User: Here are a target and a nanobody designed against it.

Target, a DUF4258 domain-containing protein from a Clostridiales bacterium: MTLTNHAKQRMQQRIITLQDIYNCVKLGTSEPAKNGLTRYTYNDLYVIIDTKNNEIITTCFTNSYTSKIKKYAKNNCIGFYAAIKKLRSCYNAI

Starting nanobody: QVQLQESGGGLVQAGGSLRLSCAASGNPFYLLIMGWYRQAPGKEREFVAAIFVNGLANYADSVKGRFTISRDNAKNTVYLQMNSLKPEDTAVYYCASFGSSYWGQGTQVTVSS

Predicted structure:
């Protein structure tokens, strides 16, 4: 029962915590994803899970939140990942 | 860190039932997925069942319809109800959690014919 290396990388790049993943599964809405995977969405992010093999495949922000990040980045003349860092640093248990 | 305490193993006649328990404590992340593996003498460990924090459960084909995994999130405890036990279910049963790589002592289940 594991995280993929891809999921670990996505979490680090986007400041997505293990608690965020837990909340997606506990509180989130599920829907089918490609290749028999399952997508759980909660608030501004989602996780893709292989429920058959008990594996966390990847995680990312919703399209709506991605648009907010892009707008923040443009309005503040900073990069996308710098905008993520600004927006999430006060909520992150780094 | 996660702590896992297994209980409920024993000797039972074929066709009987047992209920295994696993009490967990620690970081909630380790409670995301919990489950059971088993190892019979001379065999590799095999997956038995797992349950997600939202209650979604998966089973090995060999136990489907006979075993039921459940969890009580208030107690951080996972249960394996084993019904219609067969001699081939004889093994040491190990509790496992997401992100943990250690194997505890396990609990012996012995099914006599």
């Amino acid at each position: 029962m594991t995280l993929t290396n891809h999921a670990k990388q996505r979490m680090q790049q986007r400041i997505i915590t293990l608690q965020d993943i837990y909340n997606c599964v506990k509180l989130g809405t599920s829907e089918p994803a490609k290749n028999g995977l399952t997508r759980y969405t909660y608030n501004d992010l989602y996780v893709i899970i292989d429920t058959k093999n008990n594996e966390i495949i990847t995680t990312c922000f919703t399209n709506s939140y991605t648009s907010k990040i892009k707008k923040y980045a443009k309005n503040n003349c900073i990069g996308f990942y710098a905008a993520i860092k600004k927006l999430r640093s006060c909520y992150n248990a780094i | 860190q996660v702590q896992l305490q297994e209980s409920g193993g024993g000797l039972v006649q074929a066709g009987g039932s047992l209920r295994l328990s696993c009490a967990a404590s620690g970081n909630p992340f380790y409670l995301l997925i919990m489950g059971w593996y088993r190892q019979a003498p001379g065999k590799e460990r095999e997956f038995v069942a797992a349950i997600f924090v939202n209650g979604l459960a998966n089973y090995a084909d060999s136990v489907k319809g006979r075993f039921t995994i459940s969890r009580d999130n208030a107690k951080n405890t996972v249960y394996l109800q084993m019904n219609s036990l067969k001699p081939e279910d004889t093994a040491v049963y190990y509790c496992a959690s997401f992100g943990s790589s250690y194997w505890g002592q396990g609990t012996q289940v012995t099914v006599s014919s």

Where do they meet?

Reply: The site spans the target's N-terminal M1 to L3, a helical face from L18 to K26, and strand and loop residues including Y40, I49, T51, N54 and I56. CDR1 lies mainly against the helix, CDR2 around V25 and T51, and CDR3 along the N-terminus.

All structures and binding effects here are computed, and none are measured. Numbering runs sequentially along each chain, with no antibody scheme. Each mutant is built from and compared with the reference, the best design so far.

User: What does F29V+I33V+G35F do?

Reply: It ranks far worse, with no reliable binding pose. In CDR1, F29 rests on target L18 and I33 on target M1 and N54. Both valines offer less hydrophobic surface, while F35 may crowd target M1.

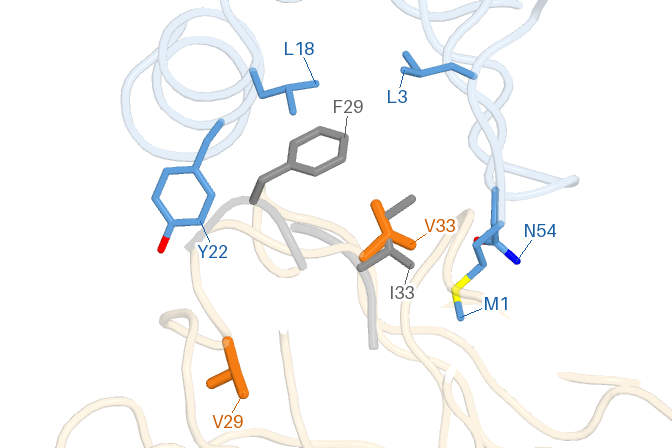
I33V and F29V on the reference pose near target M1, L18 and N54, with old side chains gray, new ones orange and target residues blue. The close-ups each come from a single predicted structure, whose polar contacts are dashed; the text goes by what most predictions agree on, which may be fewer bonds.

User: And F29L+L31F+A50N?

Reply: This is expected to hurt, and the pose becomes uncertain. Leucine replaces the ring against target L18, while two residues that only graze the target grow: L31 near Y22, and CDR2's A50 near M1 and N54. Any of them could be responsible.

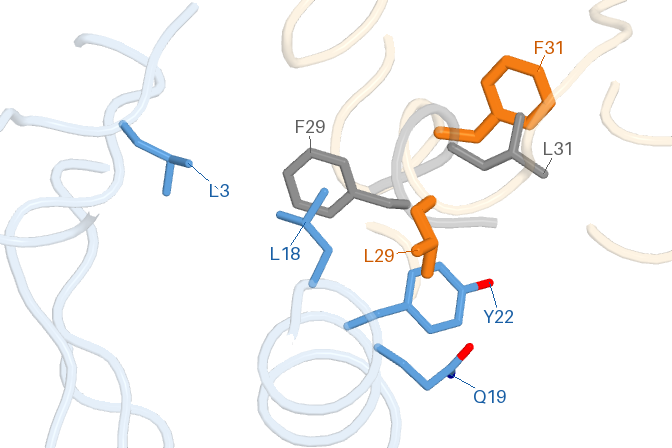
F29L and L31F near target L18, Q19 and Y22.

User: How about L31Y+L56F+G99L?

Reply: It is computed to be very unfavorable, leaving no dependable pose. In CDR3, G99 makes a backbone hydrogen bond with target M1, which a leucine side chain might obstruct. The rings introduced near target Y22 and T51 may also fit poorly.

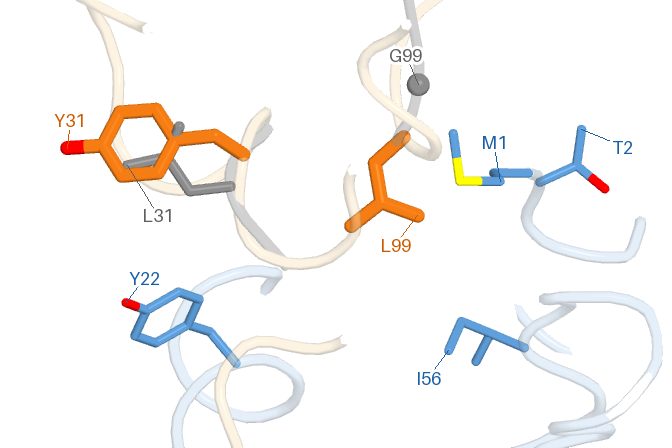
G99L and L31Y on the reference pose near target M1, T2 and Y22.

User: What about P28T+N58D+F98L?

Reply: Binding is predicted to weaken greatly, and the pose is unresolved. P28 lies against target Y22, N58 hydrogen-bonds to the target's T51 backbone and N54, and F98 covers target M1, T2, L3 and I56. Aspartate lacks asparagine's side-chain hydrogen-bond donor, one of several possible costs.

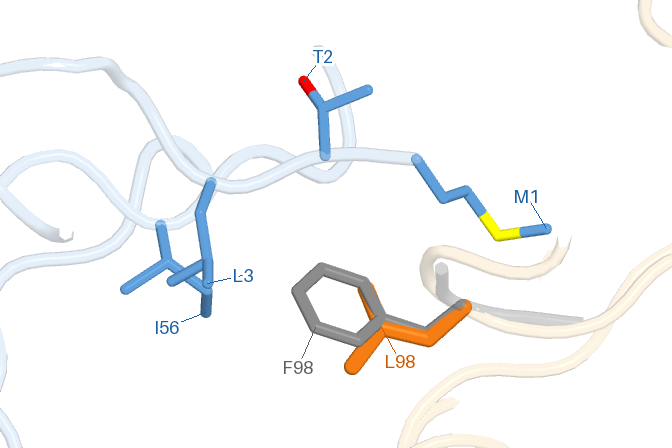
F98L on the reference pose near target M1, T2, L3 and I56.

User: How does F52T+A96L fare?

Reply: It ranks worse and has no clear pose. CDR2's F52 spans target V25, I49, T51 and N54, a patch that small, polar threonine probably cannot cover. A96L also adds bulk near target M1, so the blame is unsettled.

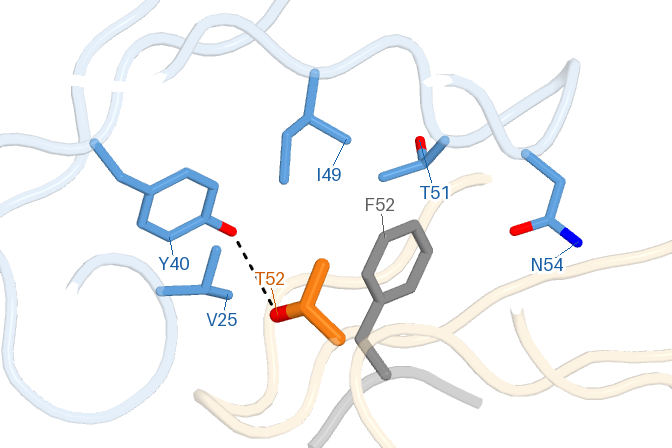
F52T near target V25, I49, T51 and N54.

User: And F29T+I33Y?

Reply: It is predicted to be harmful. T29 keeps target L18 and reaches Q19, while Y33 keeps target M1 and N54 and adds a hydrogen bond to the latter. Binder F52 gains target M1 and F98 gains L18, but binder L32 loses target I56. The new contacts may not repay the hydrophobic packing given up.

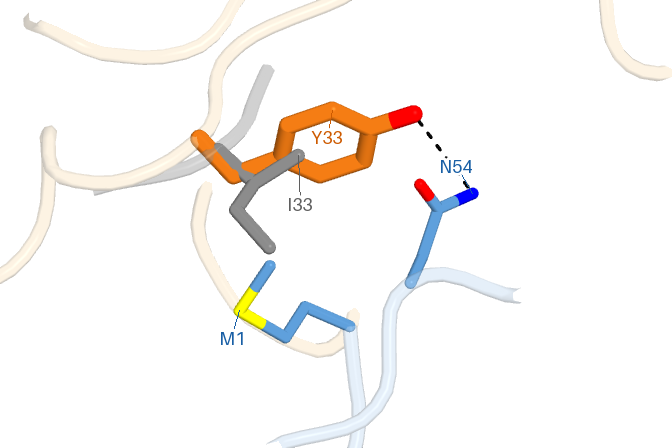
I33Y near target M1 and N54.

User: What happens with A50V+F98Y?

Reply: It ranks much worse, with no convincing pose. Both additions are small, but valine may crowd target M1 and N54, and tyrosine's hydroxyl may lack a partner near target L3 and I56.

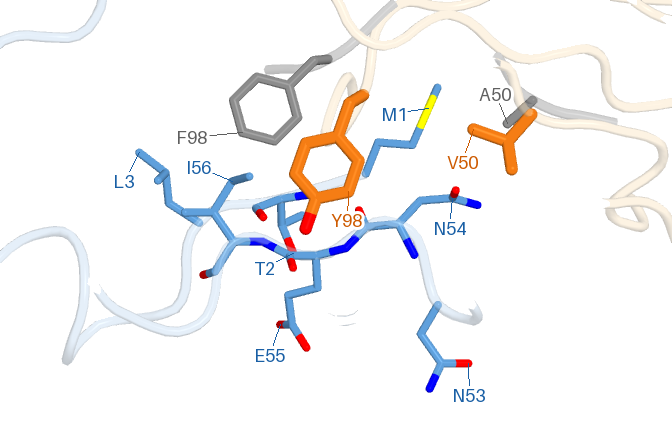
F98Y and A50V on the reference pose near target M1, L3, N54 and I56.

User: What about F29T+N54A+S97E?

Reply: This is expected to hurt badly, and no pose stands out. Binder N54 touches target V25 and hydrogen-bonds to Y40, a bond alanine's side chain cannot make. The mutant also removes the ring on target L18 and puts a charge near target M1.

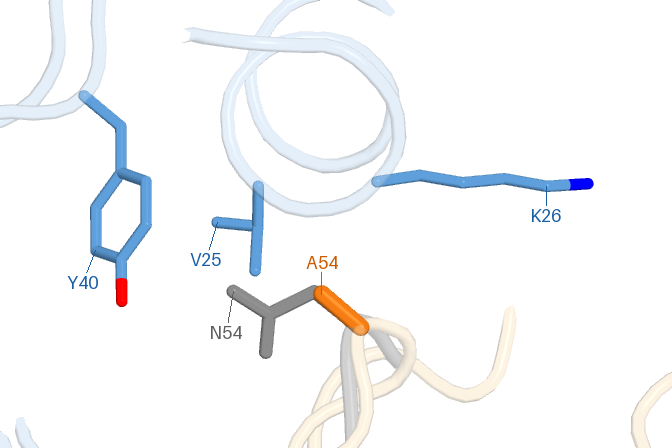
N54A on the reference pose near target V25, K26 and Y40.

User: And L31M+A50N+F98L?

Reply: It is computed to be strongly unfavorable, without a trustworthy pose. L31 only brushes target Y22, so I suspect the lost F98 ring or the polar N50 near target M1. Both mutations appear in earlier unfavorable mutants, though never alone.

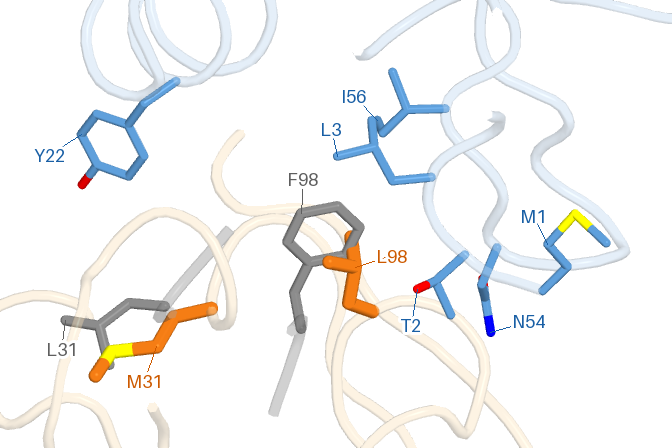
F98L and L31M near target M1, L3, Y22 and I56.

User: What does L31G+S97F do?

Reply: It ranks far better and becomes the reference. Position 31 still only skims target Y22, and position 97 target M1. Their neighbors shift: binder F29 gains target Y22, and F98 trades target M1 for L18. Glycine's flexibility or the new ring may help the loops settle against the helix, but direct contacts don't explain the gain.

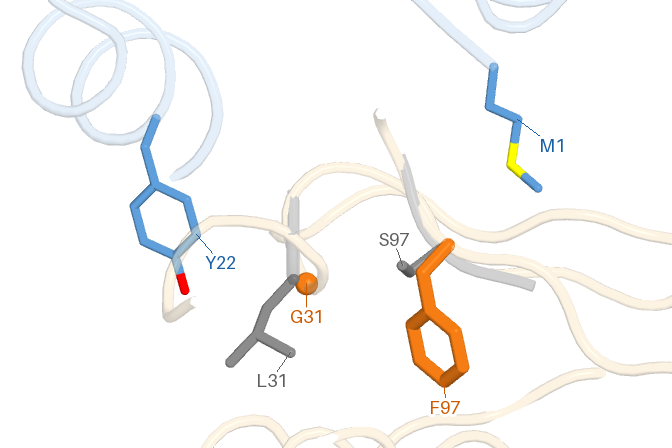
L31G and S97F near target M1 and Y22.

User: From there, what about Y30F+F98H?

Reply: Binding is predicted to weaken sharply. Neither Y30 nor F30 holds a steady target contact. H98 gives up phenylalanine's packing on target T2, L3 and L18 for contact with N54 and a backbone hydrogen bond to M1. Binder G99 loses its own bond to M1, and F29 leaves target Y22, suggesting both loops sit less snugly.

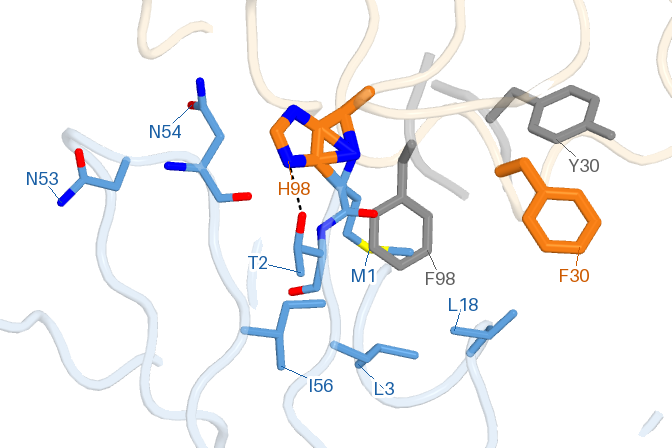
F98H and Y30F near target M1, L3, L18 and N54.

User: How about F29M+N54W+F97L?

Reply: It ranks far worse, and its pose is in doubt. F29 now covers target L18, Q19 and Y22, which flexible methionine may do less well. Tryptophan is probably too large to reproduce binder N54's bond to target Y40, and the ring near target M1 goes too.

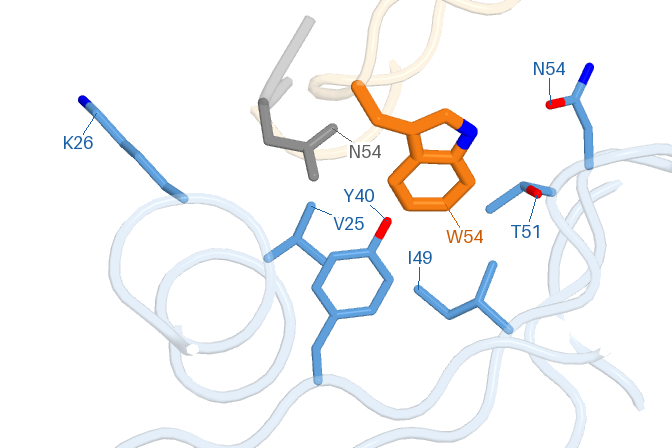
N54W near target V25, K26 and Y40.

User: And V53Y+A96G+F98I?

Reply: This is predicted to be very harmful, with no settled pose. CDR2's V53 nestles against target Y22, V25 and K26, where tyrosine may not fit. Isoleucine changes the shape presented to target T2, L3 and L18, and G96 could loosen CDR3.

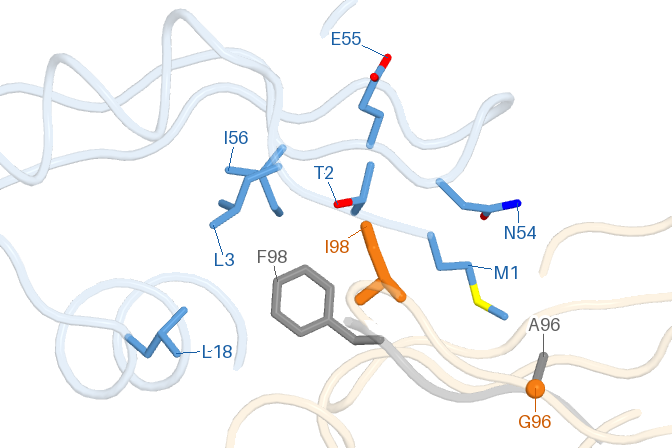
F98I and A96G on the reference pose near target M1, L3 and L18.

User: What about F29V+N58Y+G99M?

Reply: It ranks much worse and lacks a reliable pose. Valine shrinks the surface against the target helix, tyrosine likely breaks N58's bonds to target T51 and N54, and methionine may disturb the backbone pairing with target M1.

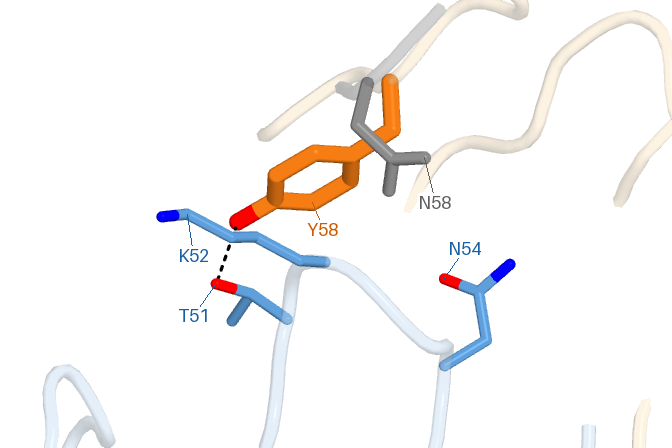
N58Y near target T51, K52 and N54.

User: How does Y30F+L32I+F98H fare?

Reply: It is expected to help and becomes the reference. F30 takes over target L18, Q19 and Y22 from F29. I32 keeps target Y22, V25 and I56 and adds I21. H98 swaps side-chain packing for a backbone hydrogen bond with target L3. Binder I33 also reaches target I56, and framework Y37 touches target M1 and hydrogen-bonds to its backbone.

Y30F+F98H alone ranks far worse, so L32I makes the difference in this combination, perhaps because its branched shape reseats CDR1.

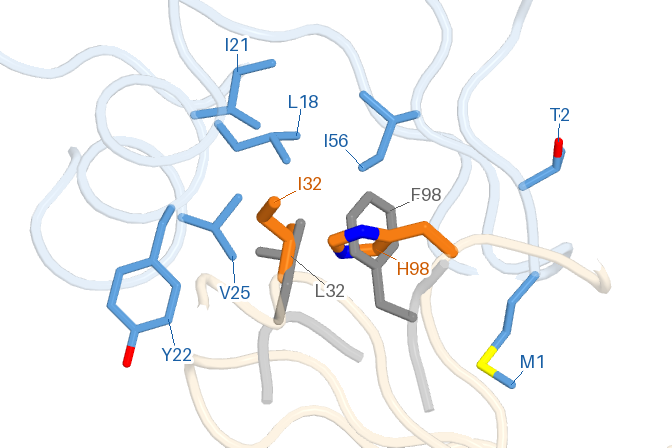
L32I and F98H near target M1, I21, Y22, V25 and I56.

User: What does G31Y+I33F do?

Reply: It is computed to be highly unfavorable, and the pose is unclear. G31 scarcely meets target Y22, but tyrosine could restrict the loop's shape. I33 fits against target M1, N54 and I56, where a ring may be too bulky.

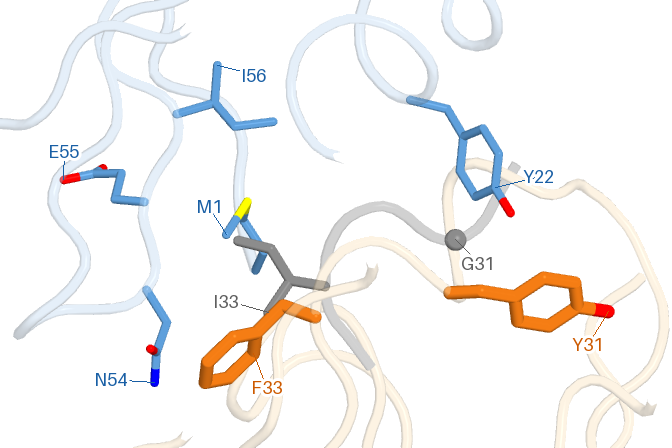
I33F and G31Y near target M1, Y22, N54 and I56.

User: And I32L+L56S?

Reply: It ranks far worse, with no firm pose. Restoring leucine may undo the fit against target I21, Y22, V25 and I56, consistent with the earlier comparison. Serine also reduces the surface against target T51, so the reversal is not isolated.

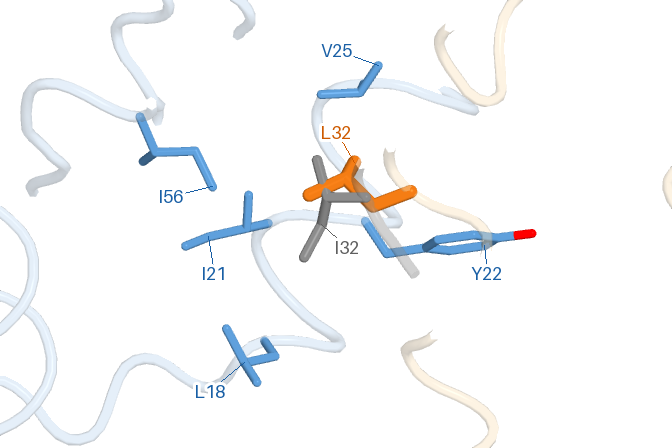
I32L near target I21, Y22, V25 and I56.

User: What about F30L+G31S+I32P?

Reply: This is expected to hurt severely, leaving the pose undetermined. It shrinks both side chains gripping the target helix from L18 to V25, while serine and proline restrict CDR1's backbone.

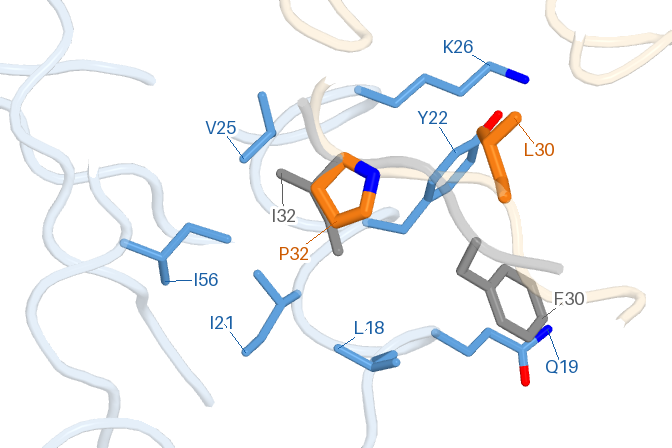
I32P and F30L on the reference pose near target L18, I21, Y22 and V25.

User: How about F30R+H98L?

Reply: Binding is predicted to weaken greatly, with no credible pose. Arginine brings a charge where F30 lies on target L18, Q19 and Y22. Leucine could in principle keep H98's backbone bond to target L3, but may shift the loop.

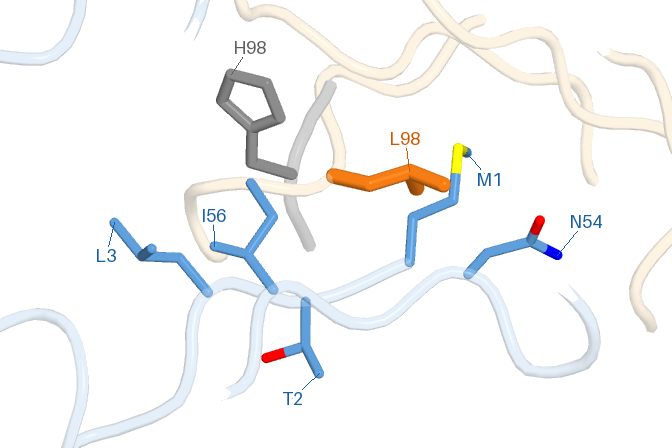
H98L on the reference pose near target M1, T2 and L3.

User: Which design is best overall?

Reply: The one carrying Y30F+L31G+L32I+S97F+F98H. It ranks far better than the start, and its modelled interface is well defined.

Its sequence: QVQLQESGGGLVQAGGSLRLSCAASGNPFFGIIMGWYRQAPGKEREFVAAIFVNGLANYADSVKGRFTISRDNAKNTVYLQMNSLKPEDTAVYYCAFHGSSYWGQGTQVTVSS

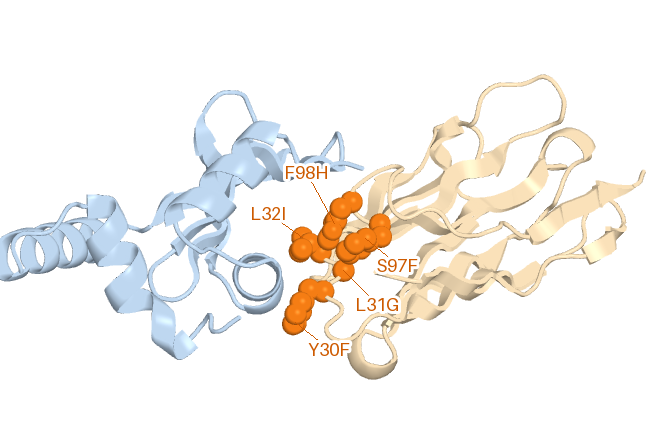
The final complex, with the target pale blue, the binder pale orange and side chains differing from the start as orange spheres.

User: What does this target want from a binder?

Reply: The predictions favor hydrophobic cover for the target helix: an aromatic ring on L18, Q19 and Y22, here from binder F30, and compact branched side chains around V25, from I32 and V53. Binder I33 bridges target M1, N54 and I56, while the F52 ring and L56 flank target T51.

They also favor well-placed hydrogen bonds. Binder N54 bonds to target Y40, and N58 to target T51 and N54. The backbones of binder H98 and G99 pair with target L3 and M1, supported by Y37. G31 and F97 help as a pair despite little direct contact.

The predictions discourage Y30F+F98H without I32 and, more tentatively because mutations come in groups, added bulk at binder positions 33, 50, 53 and 99, charge at 30, and replacing F52 or the asparagines at 54 and 58.